# Design review: a nanobody against an AraC/XylS-type helix-turn-helix protein

The target is an HTH araC/xylS-type domain-containing protein from Bacillota, possibly just one domain of it.

Target sequence: MLGEAVYIIQNQYSENLTLDDVARQVFISPYYLSHLFREELGVTFLEYLTRIRMEEAKRLLCDRSLTILDISARVGYEDPSYFSKVFKKNTGVSPNQYRK

Starting nanobody: QVQLQESGGGLVQAGGSLRLSCTYSGQDFLPEFMGWFRQAPGKERETVATIRFQSGRTQYADAVKGRFTISRDNAKDTVYLEMNSLKPEDTAVYYCASFEGKGSIGLVDNWGQGTQVTVSS

Here is the predicted structure of the unmutated complex.
Amino acid sequence: MLGEAVYIIQNQYSENLTLDDVARQVFISPYYLSHLFREELGVTFLEYLTRIRMEEAKRLLCDRSLTILDISARVGYEDPSYFSKVFKKNTGVSPNQYRK
Amino acid sequence: QVQLQESGGGLVQAGGSLRLSCTYSGQDFLPEFMGWFRQAPGKERETVATIRFQSGRTQYADAVKGRFTISRDNAKDTVYLEMNSLKPEDTAVYYCASFEGKGSIGLVDNWGQGTQVTVSS
Repeated sequence: MLGEAVYIIQNQYSENLTLDDVARQVFISPYYLSHLFREELGVTFLEYLTRIRMEEAKRLLCDRSLTILDISARVGYEDPSYFSKVFKKNTGVSPNQYRK
Repeated sequence: QVQLQESGGGLVQAGGSLRLSCTYSGQDFLPEFMGWFRQAPGKERETVATIRFQSGRTQYADAVKGRFTISRDNAKDTVYLEMNSLKPEDTAVYYCASFEGKGSIGLVDNWGQGTQVTVSS
């Protein structure tokens, strides 16, 4: 069931995905899924989802035809300023600096 | 360790306004959901308003819709609750919280210390 949750995240990270959405798809409570991530993977659901999103963002940043707004939306962020803050926290540099 | 610090509470007359602030900190803390909860004497703690950081989307309890506005400032690591048209029944301790799931008190990761809001007749 944790493996099913990880599979869902890997295929739906670009969507408006929440802990509740994943828990519903694997037929368990959000509380239990939160517990499984912390105990079995050592990270929160959000930390795991963010990792997946940031790896894809790095790949997309190599395509200079995509704006930061485009990339943020493609990896699941409707707020590009929040995306930029998350990206900088995860990589040490802003998205614009990263693609430089 | 994540810390949430509320401010802006106080005494106000009915019909008045207050703005609550919640500054969050923590070396690796990036919130997904934050919100405001309140607890009146003798009552259970209840959700007031929530905001999802990656979208900016908000939700409100029916009792506060149209009167309260939750917002955030990503540059200042702060979430706000603008409270207008205050009523005596809004009197409560207001708590800032961070959580993983949509508005569920059972999924709250971190609570602030609370700030008292008192609305006089």

The starting design engages the target with all three CDRs and part of its framework. Numbering runs sequentially along each chain rather than following an antibody scheme. Structures and binding changes alike come from a model's prediction for each variant, not from measurement.

In CDR1, L30 rests against target V86 and K89, and E32 against target L46. CDR2 reaches the target's loops: R52 hydrogen-bonds to target N16 and the L17 backbone, Q54 runs along target G76 to D79, and R57 pairs with target E78. Beside them, binder F53 lies on target Y82. In CDR3, E100 and D109 form salt bridges with target R38, while L107 covers target L19, P30 and Y31. Framework R72 and D77 pair with target D79 and K85, respectively.

Each mutant is compared with the parent sequence, the best design up to that point.

## P31→I

There is reason to expect that P31→I makes binding much weaker. In the parent sequence, the backbone of this CDR1 proline hydrogen-bonds to target Y82, but the model cannot place the mutant reliably. Isoleucine may loosen or crowd the loop in this background. The edit is dropped.

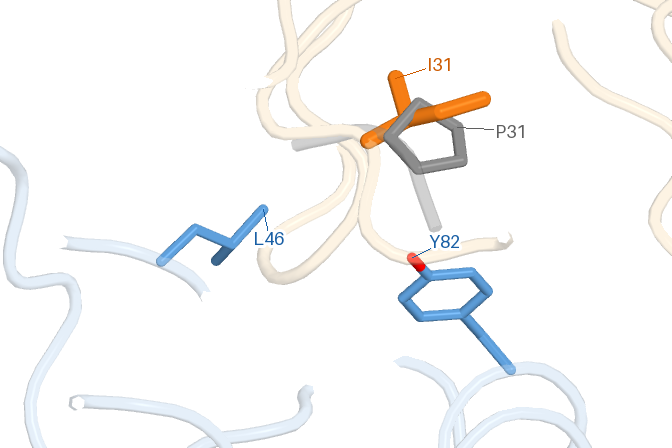
P31→I near target L46 and Y82, with the old side chain gray, the new one orange and target residues blue. Each close-up shows one of several predicted models, with close polar atoms joined by dashes; the text goes by what most predictions agree on, which may be fewer bonds.

## E32→D + S55→N + G106→E + D109→E

The predicted binding outcome for these edits is a gain. In CDR2, N55 stays against target E78 and adds a hydrogen bond to target N16, as does neighboring Q54. Binder D32 still meets target L46, E106 only grazes target Y31, and E109 keeps the salt bridge to target R38. The new hydrogen bonds may help, though no edit is tested alone. All four enter the parent sequence.

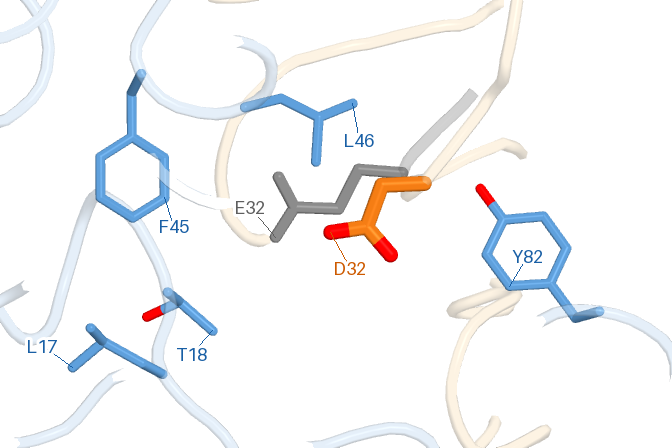
E32→D beside target L17, T18, F45, L46 and Y82.

## D32→E + F33→Y + K102→S + E109→D

This mutant's predicted affinity is far lower than that of the parent sequence. In CDR3, S102 keeps the backbone hydrogen bond to target D20 but loses lysine's salt bridge to target D21, plausibly a costly loss on an acidic patch. Binder Y33 draws away from target T18, and Q54 and N55 lose their bonds to target N16. The two reverted acids keep their contacts. Nothing is carried forward.

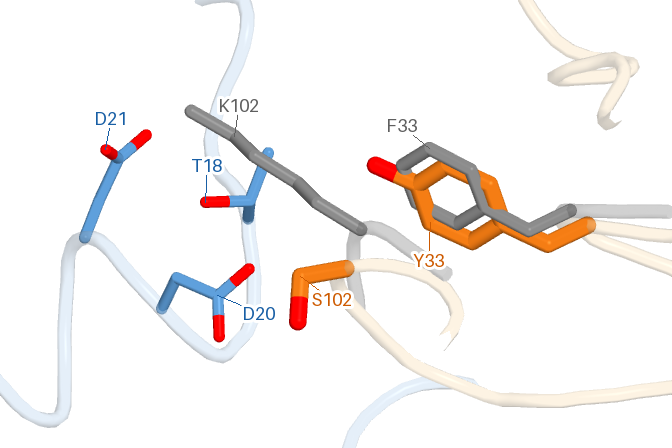
K102→S and F33→Y near target T18, D20 and D21.

## L30→F + R52→H + F53→L + E100→L

These edits are expected to weaken binding sharply, and no dependable complex emerges. Histidine lacks the reach that binder R52 uses to bond with target N16 and L17. Leucine cannot reproduce E100's hydrogen bond to target S34 or its salt bridge to target R38. Either loss could matter, as could the altered nonpolar side chains at binder 30 and 53. The parent sequence stays.

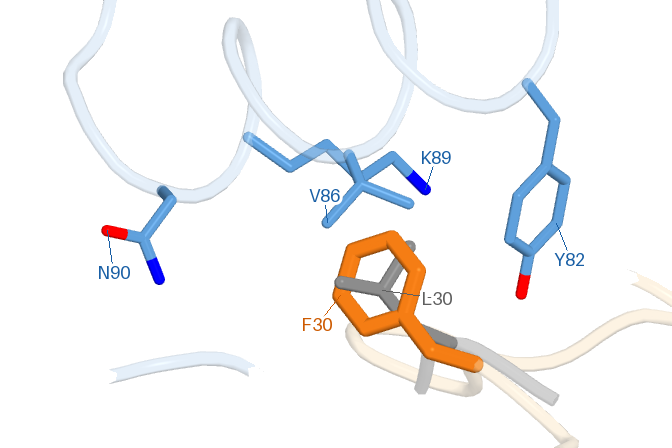
L30→F near target Y82, V86, K89 and N90.

## P31→Y + D32→W + R52→S + N55→Q

The modelled outcome here is a large loss, with the nanobody's placement left uncertain. Serine is probably too short to replace binder R52 at target N16 and L17, and two large aromatics in CDR1 may crowd the surface around target L46 and Y82. The effect of lengthening binder N55 cannot be separated out. The mutant is set aside.

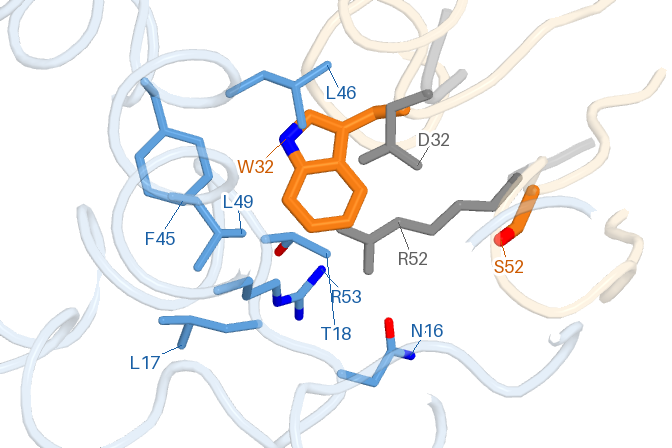
D32→W and R52→S near target N16, L17, T18, F45 and L46.

## G26→D + L30→E + F53→L + Q54→W

Affinity is predicted to be far lower for this mutant. Several contacts look attractive: binder E30 forms salt bridges with target K85 and K89, and the D26 backbone bonds to target K89. However, W54 trades glutamine's hydrogen bonds to target N16, R53 and G76 for packing that includes target L49. Binder L53 also offers target Y82 no ring. These costs may outweigh the new charge pairs, and none of the edits is kept.

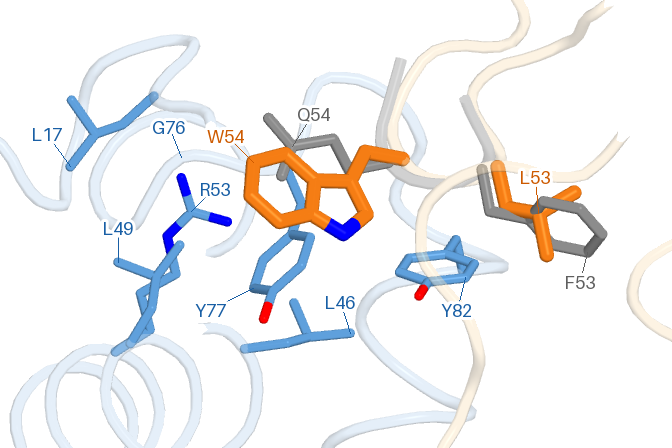
Q54→W and F53→L among target L49, R53, G76, Y77 and Y82.

## F33→Y + F53→Y + N55→G + K102→Y

The model suggests that these edits make binding much weaker. Binder Y53 gains a hydrogen bond to target D79, and the G55 backbone gains one to target E78. Against that, binder 54 and 55 lose their bonds to target N16, Q54 releases target R53, and Y102 gives up the salt bridge to target D21. Both mutants combining F33→Y with an uncharged residue 102 fare badly, so blame cannot be divided. The parent sequence is unchanged.

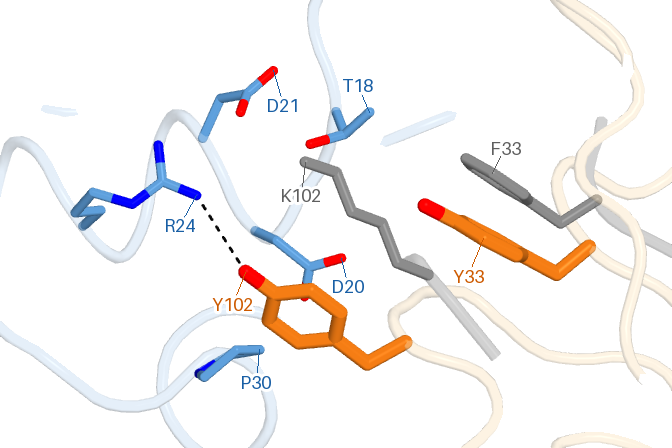
K102→Y and F33→Y near target T18, D20, D21, R24 and P30.

## P31→Y + N55→L

For this pair, the computed outcome is a steep loss. Binder L55 still lies against target E78, but its side chain cannot hydrogen-bond to target N16. Binder Y31 only skims target L46 and Y82, without proline's backbone bond. Q54 also loses bonds to target N16 and D79, suggesting a less well seated CDR2. Neither edit is retained.

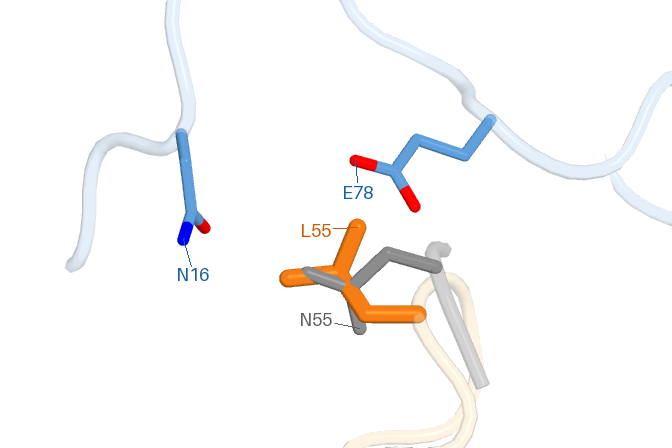
N55→L beside target N16 and E78.

## F53→W

The F53→W mutant's predicted affinity is higher than that of the parent sequence. Tryptophan lies against target Y82 as phenylalanine does, and its broader ring plausibly covers the tyrosine better. Binder R52 gains contact with target T18. CDR1 meanwhile loosens, with L30 leaving target V86 and K89 and P31 losing its bond to target Y82, so those contacts appear dispensable here. W53 joins the parent sequence.

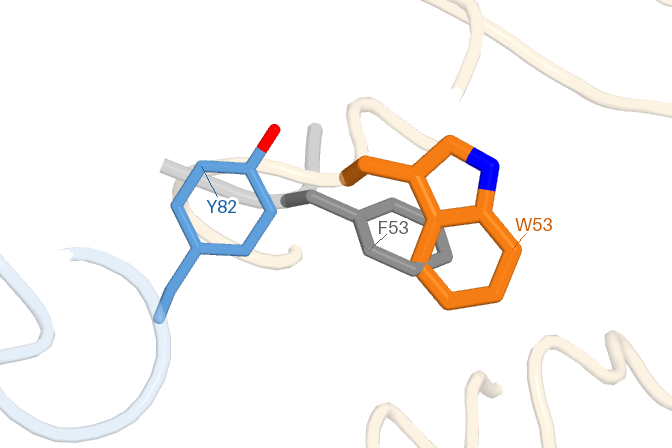
F53→W against target Y82.

## N55→Y

There is reason to expect much weaker binding from N55→Y. The ring presses against target N16 and E78, replacing asparagine's hydrogen bond to N16, although binder Q54 picks up contacts with target G76 and Y77. Since the edit stands alone, a reasonable inference is that this polar spot between target loops takes bulk poorly. N55 stays.

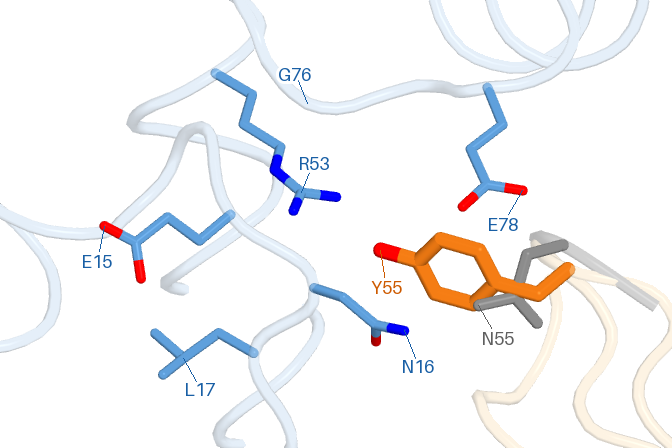
N55→Y near target E15, N16, R53, G76 and E78.

## L30→D + R52→G + R57→Y + K102→R

The predicted result is a large loss, and the model finds no trustworthy arrangement. Glycine removes binder R52's side chain from target N16, L17 and T18, while tyrosine removes the charge that pairs binder R57 with target E78. These seem likelier causes than replacing the lightly engaged L30 or keeping a positive charge at binder 102. All four edits are discarded.

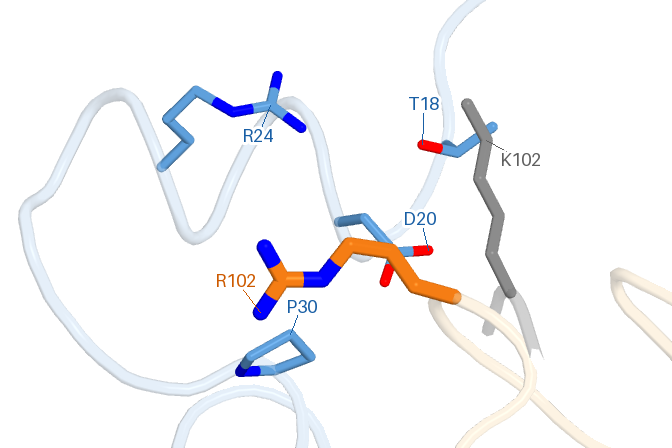
K102→R, laid onto the parent sequence's pose, near target T18, D20, R24 and P30.

## P31→V + D32→A

This mutant's modelled affinity is higher. Binder V31 and A32 only brush target L46, but L30 now settles against target L46 and E47, and D28 against target K89. Removing an acid beside a leucine may help CDR1 reseat, though neither edit is isolated. Hydrogen bonds from binder N55 to target N16 and from N74 to target D79 disappear despite the gain.

The contacts do not explain why valine is accepted where isoleucine is not, and the two are tested in different backgrounds. Both edits enter the parent sequence.

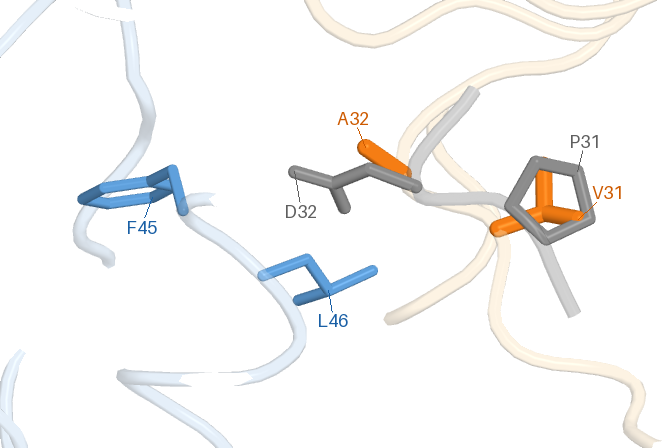
P31→V and D32→A beside target F45 and L46.

## N55→K

N55→K is expected to make binding weaker. Where asparagine now has little contact, lysine lies against target N16 and forms a salt bridge with target E78. Framework R72, however, loses its salt bridge to target D79. The longer side chain may disturb the fit along this acidic loop, so matching charge is not enough. The edit is not kept.

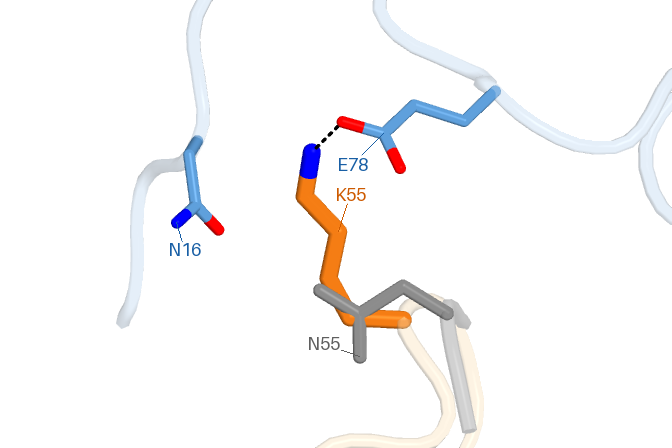
N55→K beside target N16 and E78.

## F29→S + R52→Q + L107→A + E109→S

The computed outcome for these edits is a loss. Binder Q52 still bonds to target N16 but lets go of target L17 and T18. A107 keeps only target Y31 from leucine's nonpolar patch, S109 gives up the salt bridge to target R38, and S29 has only slight contact with target K89. The smaller side chains probably thin the interface in several places. The parent sequence stands.

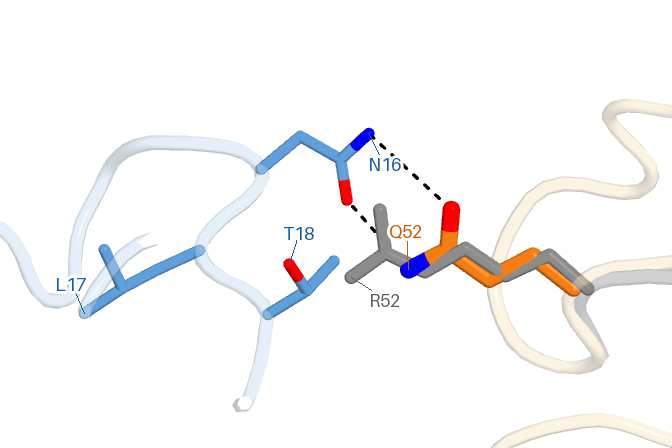
R52→Q near target N16, L17 and T18.

## L30→I + A32→E + W53→L + E109→D

Predicted affinity is far lower for this mutant. Binder L53 still touches target Y82, but with a smaller, nonaromatic surface, and E32 returns an acid to target L46. I30 exchanges target E47 for V86, while D109 keeps its salt bridge. Binder Q54 also loses its bond to target R53. New hydrogen bonds from binder V31 and N55 apparently do not compensate, and the edits are dropped.

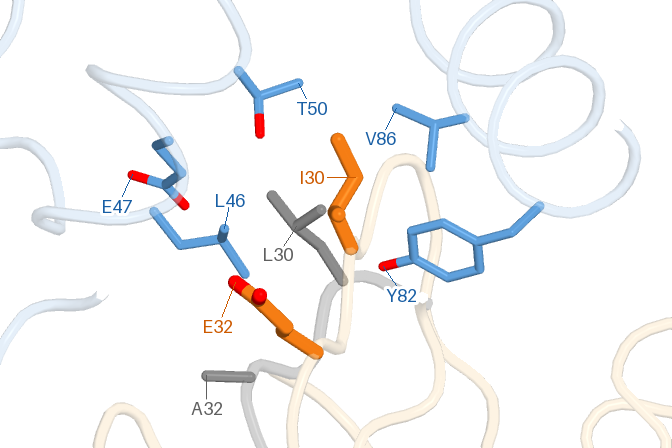
L30→I and A32→E near target L46, E47, T50, Y82 and V86.

## F33→M + E100→G

These edits are predicted to weaken binding greatly, leaving no reliable docked structure. Glycine removes binder E100's bonds to target S34 and R38 and may make CDR3 more flexible. Binder F33 has only marginal contact with target T18 and D20, so E100 is the likelier cause, though F33 could support the loops. Neither edit is kept.

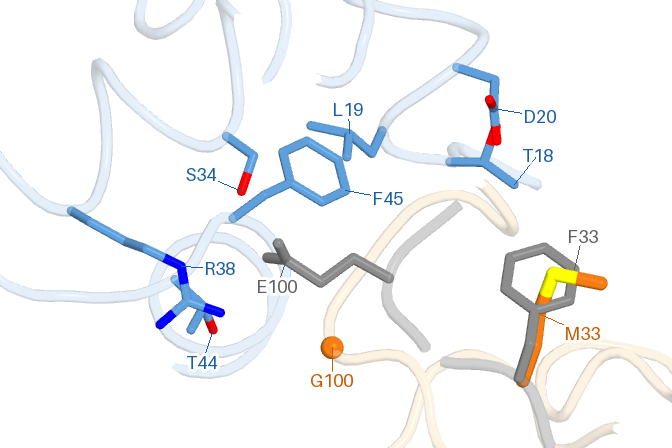
E100→G and F33→M, laid onto the parent sequence's pose, near target T18, L19, D20, S34 and R38.

## The resulting design

The best design is the P31→V + D32→A mutant, with a confidently modelled interface and predicted binding far stronger than at the start. Relative to the starting nanobody, it carries P31→V + E32→A + F53→W + S55→N + G106→E + D109→E.

Final sequence: QVQLQESGGGLVQAGGSLRLSCTYSGQDFLVAFMGWFRQAPGKERETVATIRWQNGRTQYADAVKGRFTISRDNAKDTVYLEMNSLKPEDTAVYYCASFEGKGSIELVENWGQGTQVTVSS

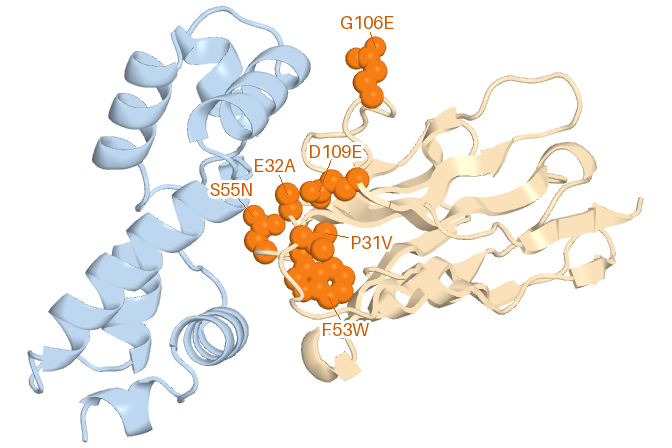
The whole final complex, with the target pale blue, the binder pale orange and side chains that differ from the start as orange spheres.

## What this target wants from a binder

The predictions favor a broad aromatic at binder 53 against target Y82, with tryptophan the only improvement traced to a single edit. They also favor R52 at target N16, L17 and T18, and E100 at target S34 and R38. Every mutant replacing either does worse, though always alongside other edits.

Around these, the best model uses Q54 to hydrogen-bond with target R53 and G76, and K102 at target D20. Binder R57, R72, D77 and E109 pair with target E78, D79, K85 and R38, respectively. Leucines at binder 30 and 107 cover target L46 and the target L19, P30 and Y31 patch, and the compact V31 and A32 are favored as a pair.

The predictions argue against tyrosine or lysine at binder 55, where the smaller asparagine does better, and against isoleucine at binder 31 in the starting background. With less certainty, they discourage large aromatics at binder 31, 32 and 54, leucine at 53, and losing the charge at 102. An added salt bridge or hydrogen bond is not in itself a predicted gain, especially when established contacts give way.